# Mutating a minibinder against a DUF3127 domain-containing protein

Our target is a DUF3127 domain-containing protein from the Bacteroidota/Chlorobiota group.

Target sequence: MANAFDITGTIQAIMDTTQVTDTFKKREFVLEIADGNYPQSIKFQVTQDRTALLDNYKLGNQVKVTFNLKGRQFQRKDGTVDYWLNLECWRIESVQAGGPDTGTTDYSQIQPAVAGNISDDLEDLPF

Starting binder: SRRAREARGRVAYALYETGDPEVLRRAERVMSPVAVFYALVDYLLIAAVMGPEEFRREARRMLRRFMRENRGNREVRRAYRRVFLGQ

Modelled complex:
Amino acid sequence: MANAFDITGTIQAIMDTTQVTDTFKKREFVLEIADGNYPQSIKFQVTQDRTALLDNYKLGNQVKVTFNLKGRQFQRKDGTVDYWLNLECWRIESVQAGGPDTGTTDYSQIQPAVAGNISDDLEDLPF
Amino acid sequence: SRRAREARGRVAYALYETGDPEVLRRAERVMSPVAVFYALVDYLLIAAVMGPEEFRREARRMLRRFMRENRGNREVRRAYRRVFLGQ
């Protein structure tokens, strides 16, 4: 089952790509999202080849981002429970200003990004 | 190879995101023990850089268990010495 969400906002920050290991890289960016009189600055992450998605954008661009909500529970040293959250983006598209036709775009296109489907990838990998 | 390196990265990040030993067990069915070892090293590095401190402890624990289970594997022991002992 696909657990994908989208939101429209204005790019407020784009961080540099970080090569964390020789096989894993990430990049962060921030959207400003309208919320009445109090806009919210929300940080998103892209990983691997998706770090290049942000090469096509700059601060001030209005975009729709599509992302997964990722998270898990963990226990701290003192025994208390805490939670980790990650907004993992996998699609960015420009928002076009001012066409009456823009309201008819197919919003049902959701890439199936399912947490825990790593087993399918693992079993399909050649050796 | 590039394909094997990419697979290692995917396994490492899946371990980081989940902390789930089942991800490791599945990797063991389709990857060589040395490849799994390097995926666990990458998992530890990702956890050290990105996640809560507890994720790093989880990664260490999982690597320790893997090394115990593979103590008879000369190639895995050599890889461990190379990464952690500079040999």

Every structure and binding effect we discuss comes from computation, not experiment.

## G9A

We begin in the binder's first helix, where Gly9 grazes the target's Thr23. With alanine here, predicted affinity increases. The new methyl group rests against Thr23, and alanine also suits a helix better than glycine. Both may help, although binder Arg8 loses its salt bridge to target Asp22. This becomes the running best.

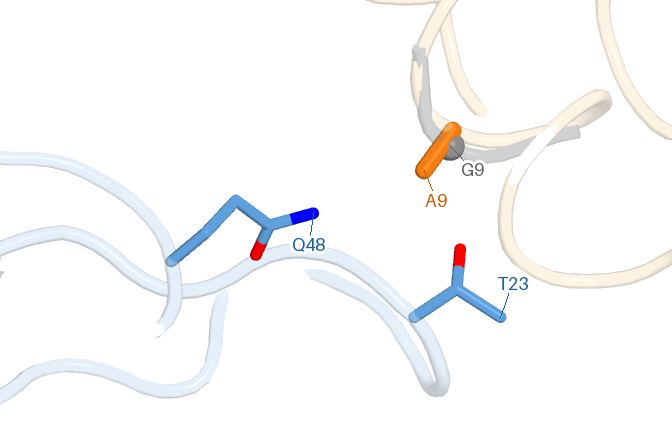
G9A near Thr23 and Gln48, with the old side chain gray, the new one orange and target residues blue. In every panel, a dashed line is a polar contact in that particular model; the text follows the consensus of the predictions, so the two can differ.

## E6F/A7Y

Binder Glu6 lies near the target's like-charged Asp121, and Ala7 brushes its Leu125. The double variant is predicted to bind worse. Phe6 meets Asp121 and Tyr7 meets Leu125, so extra contact alone is evidently not enough. We keep neither mutation.

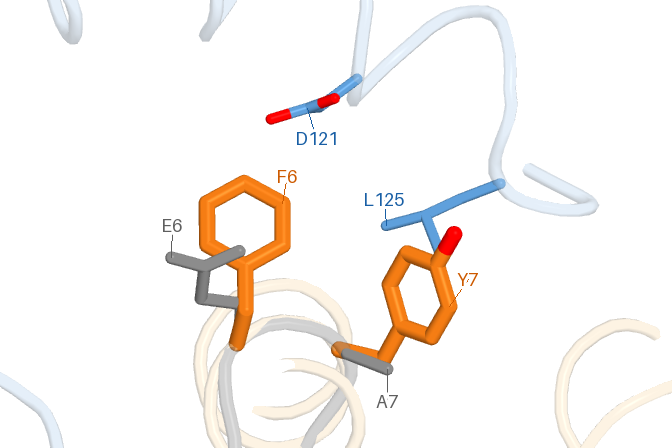
E6F/A7Y with target Asp121 and Leu125.

## A7Y/E58D

Now A7Y comes with a shortening of binder Glu58, which forms a salt bridge with target Arg72. Predicted binding is stronger. Tyr7 lies against the target's Phe127, Asp58 keeps the bridge, and binder Tyr43 gains a hydrogen bond to Arg72. Either the aromatic contact or better placement around Arg72 could be responsible. Both mutations join the running best.

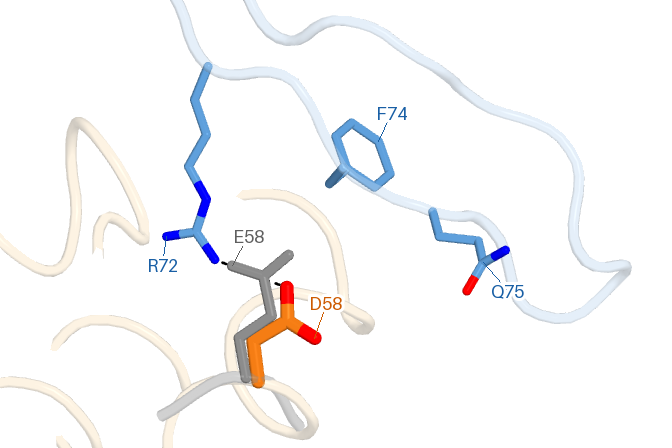
E58D with target Arg72, Phe74 and Gln75.

## E6F

In this background, binder Glu6 has no lasting contact with the target. Changing it alone to phenylalanine is expected to reduce affinity. The ring finds no partner either, so direct contacts don't explain the loss. Glu6 stays.

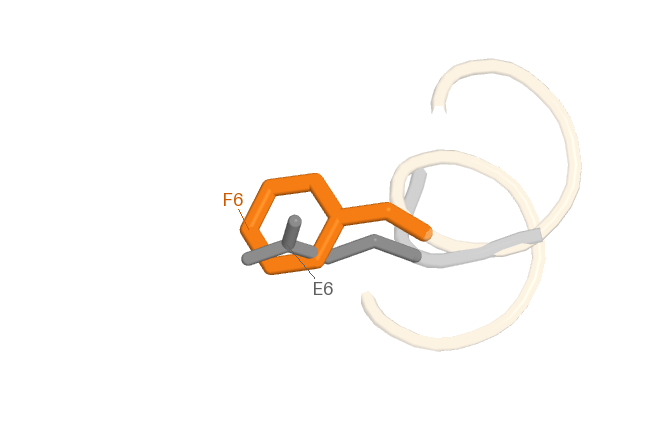
E6F, with the old binder laid onto the new pose and no target residue close enough to draw.

## R8W/D58S

Binder Arg8 skims the target's Thr23, while Asp58 pairs with its Arg72. With tryptophan and serine, predicted affinity decreases sharply. Trp8 makes no stable contact, and Ser58 offers Arg72 only a neutral hydrogen bond. Losing the charge pair is a plausible cause, though Trp8 may contribute. We drop both.

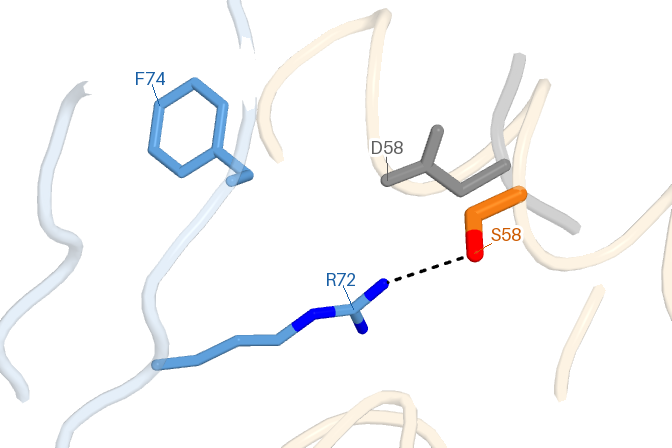
D58S with target Arg72 and Phe74.

## E17M/G19E

Binder Glu17 forms a salt bridge with target Lys70, close to the like-charged Glu88, and Gly19 just reaches target Arg72. This variant is far inferior by the score, and we discard it. Met17 touches Lys70 but cannot complement its charge, while Glu19 leans on Arg72. The binder also loses hydrogen bonds from Tyr13 to Gln45 and from Tyr43 to Arg72, suggesting a wider disturbance of polar contacts.

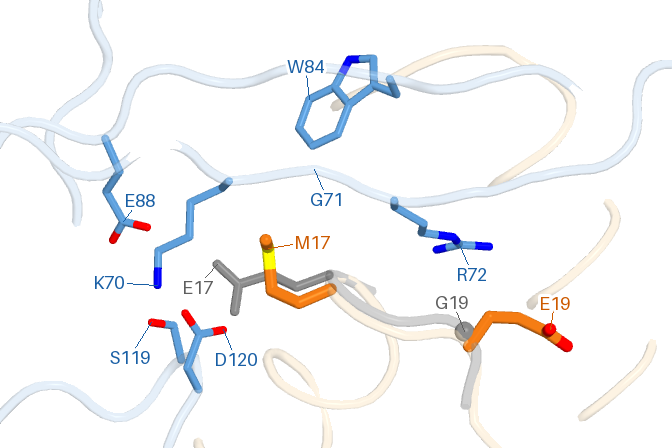
E17M/G19E with target residues including Lys70, Arg72 and Glu88.

## V11I/E54K

Binder Val11 does not engage the target. Glu54 lies against the target's Phe74, Arg76 and Lys77, and hydrogen-bonds to the Lys77 backbone. Predicted binding is much weaker for the pair, and no reliable placement emerges. A lysine beside two positive residues would probably be repelled, but Ile11 cannot be cleared. The running best stands.

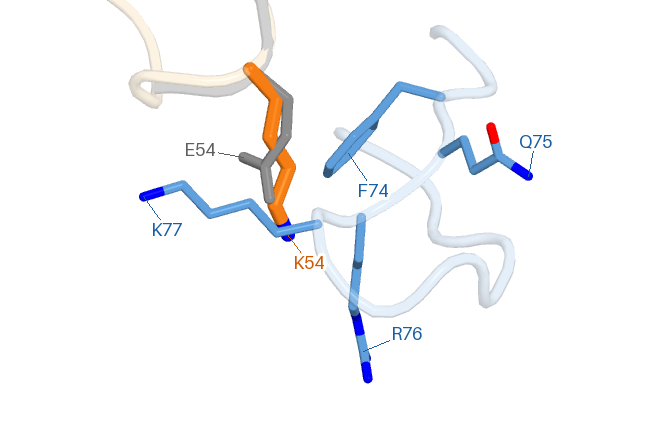
E54K, laid onto the earlier design's pose, with target Phe74, Gln75, Arg76 and Lys77.

## Y16D/E54Q

Here binder Glu54 turns neutral, and we also replace Tyr16, which touches target Trp84 and makes a backbone hydrogen bond to Arg72. The variant is predicted to bind far worse, with its position on the target uncertain. It gives up both an aromatic ring and a negative charge, and either could matter. Neither change is kept.

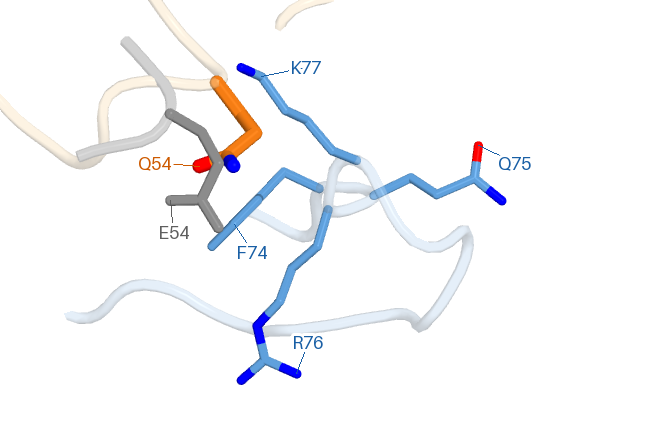
E54Q with target Phe74, Gln75, Arg76 and Lys77.

## D42Y/V49I

In the binder's third helix, Asp42 lightly touches the target's Thr21 and Thr23, and Val49 rests on its Val20. Enlarging both is expected to reduce affinity greatly. No trustworthy complex is modelled, so crowding along this edge is only a guess. We set the pair aside.

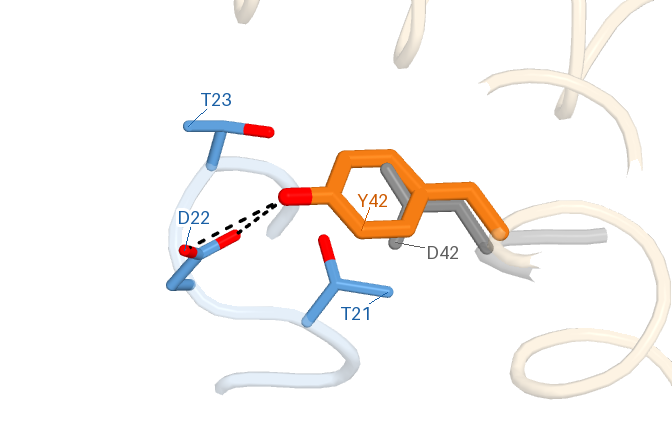
D42Y with target Thr21, Asp22 and Thr23.

## F55L

Binder Phe55 sits against the target's Arg72, Phe74 and Trp84. With leucine, predicted affinity decreases steeply. The binder shifts, and Leu55 keeps Trp84 but exchanges its other partners for Pro126 and Phe127. This single mutation suggests that the broad, flat ring holds the binder in register in a way leucine cannot. Phe55 remains.

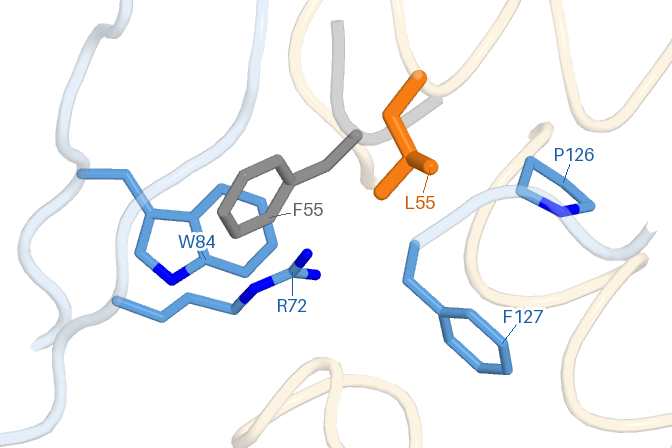
F55L, with the old binder laid onto the new pose, near target Arg72, Trp84, Pro126 and Phe127.

## Y13N/I46K

Binder Tyr13 touches the target's Phe24 and Thr47 and hydrogen-bonds to its Gln45 and Glu88. Binder Ile46 covers Val20 and Phe24. Predicted binding is far weaker, and the binder has no convincing docked position. Asparagine probably lacks tyrosine's reach, while lysine brings charge to a hydrophobic patch. We cannot separate the effects, and keep neither.

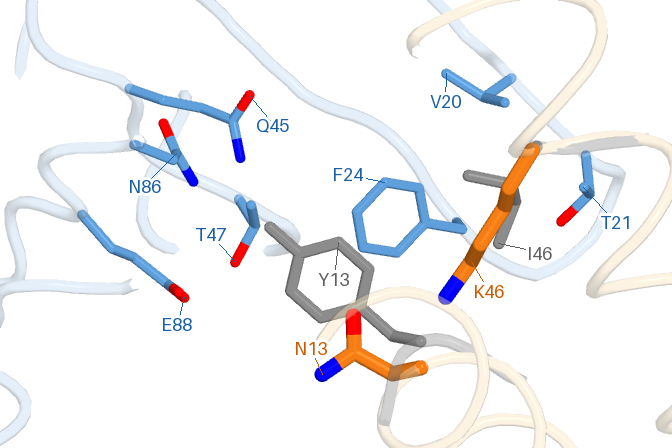
Y13N/I46K with target residues including Val20, Phe24, Gln45, Thr47 and Glu88.

## Y7M/A27I

Binder Tyr7 touches target Phe127, whereas Ala27 has no regular partner. Predicted affinity is essentially unchanged. Met7 reaches the target's Leu122 and Phe127, and Ile27 its Leu125. This C-terminal stretch seems to accept different hydrophobic arrangements without rewarding more contact. The running best stays.

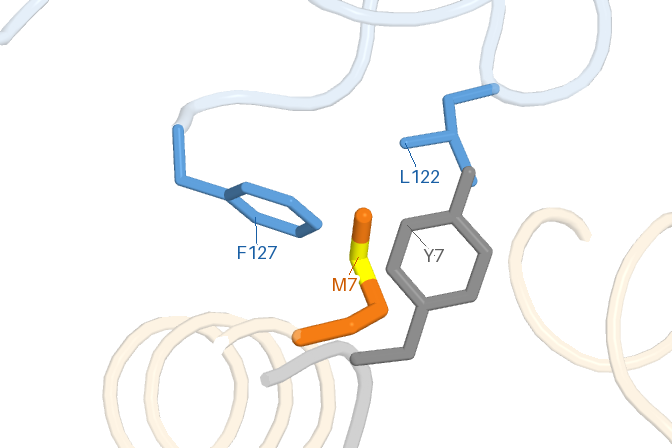
Y7M with target Leu122 and Phe127.

## R5H/R10K

Two binder arginines change next: Arg5, which lies on target Thr23, and Arg10, which grazes target Leu122. The result is inferior by the score. Neither His5 nor Lys10 holds a contact, perhaps because both are shorter than arginine. We retain the arginines.

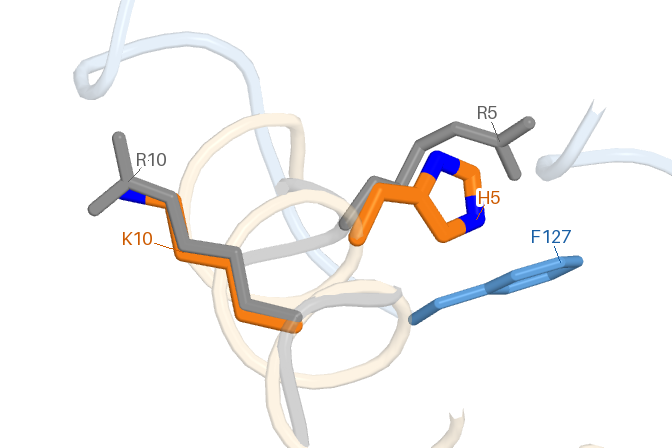
R5H/R10K, with the old binder laid onto the new pose, and target Phe127.

## E54R

We return to binder Glu54, beside the target's Phe74, Arg76 and Lys77, and change it alone. Arginine is predicted to bind much worse, leaving no dependable pose. This time the position is isolated. Together with the lysine and glutamine variants, it suggests that this positive patch prefers an acid, so Glu54 stays.

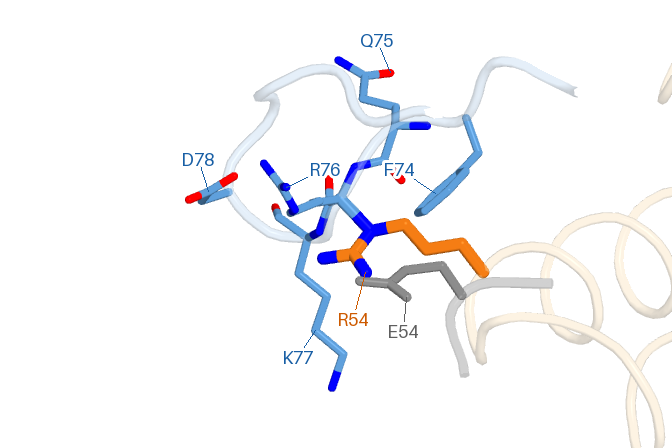
E54R with target residues including Phe74, Arg76 and Lys77.

## L44R/V49E

Binder Leu44 makes no persistent target contact, and Val49 touches target Val20. Putting charges at both positions is expected to enhance affinity. Arg44 has no partner, and Glu49 still touches Val20, presumably through its methylene groups. Elsewhere, binder Arg5 gains a hydrogen bond to the target's Asp22 backbone, while Glu53 and Glu54 lose their contacts with Lys77. These changes give no clear explanation, but the pair enters the running best.

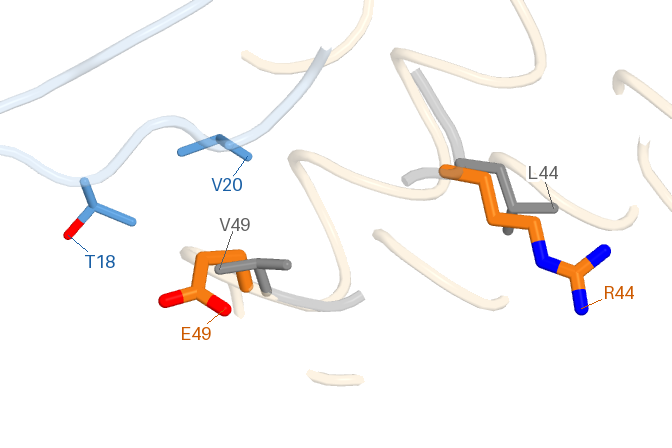
L44R/V49E with target Thr18 and Val20.

## E28M/R57Q

Binder Glu28 has no target partner, while Arg57 touches the target's like-charged Lys77. The variant is predicted to bind about equally well. Neither new residue holds a contact, so relief from repulsion may offset the lost packing. We carry neither forward.

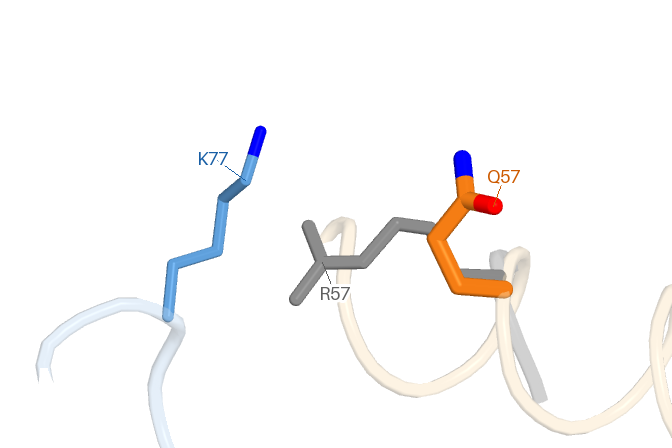
R57Q with target Lys77.

## V23I

Val23, in the binder's second helix, does not normally reach the target. With isoleucine, predicted binding holds level. Ile23 touches target Phe127, again suggesting that extra contact with this tail adds little. The running best is unchanged.

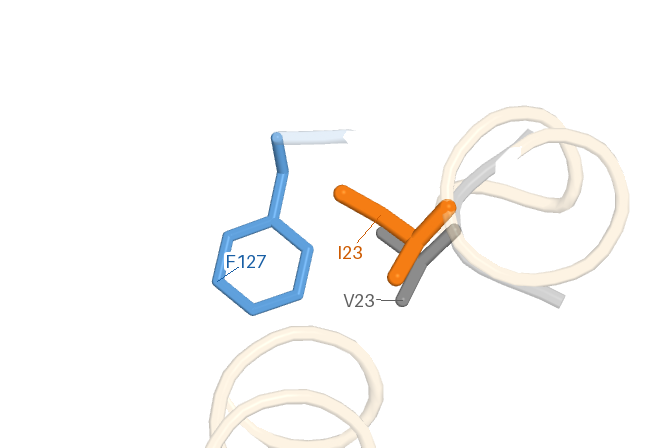
V23I with target Phe127.

## A7Y/G9A/L44R/V49E/E58D

The best design overall carries these five mutations. It is predicted to bind far better than the starting binder, and its interface is modelled with confidence.

Final binder: SRRAREYRARVAYALYETGDPEVLRRAERVMSPVAVFYALVDYRLIAAEMGPEEFRRDARRMLRRFMRENRGNREVRRAYRRVFLGQ

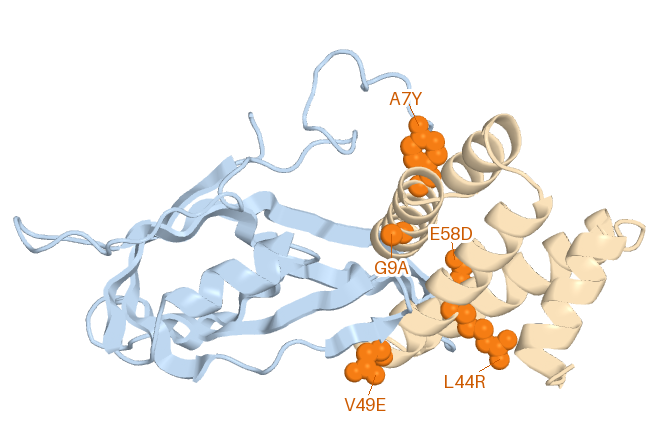
The final complex, with the target pale blue, the binder pale orange and side chains that differ from the start as orange spheres.

So what does this target want? The predictions favor an aromatic ring at binder position 55, against the target's Arg72, Phe74 and Trp84, and an acid at 54, near its Arg76. Alanine is favored over glycine at 9, beside target Thr23. Single mutations support these three preferences.

Paired mutations give more tentative support to acids at binder positions 17 and 58, facing target Lys70 and Arg72. The same goes for Tyr13 reaching target Gln45 and Glu88, Tyr16 against target Trp84, and hydrophobic Ile46 over target Val20 and Phe24.

The predictions argue against a positive charge at binder position 54, leucine at 55 and phenylalanine at 6, and possibly against added bulk at 42. They offer little reward for further hydrophobic contact with the target's tail.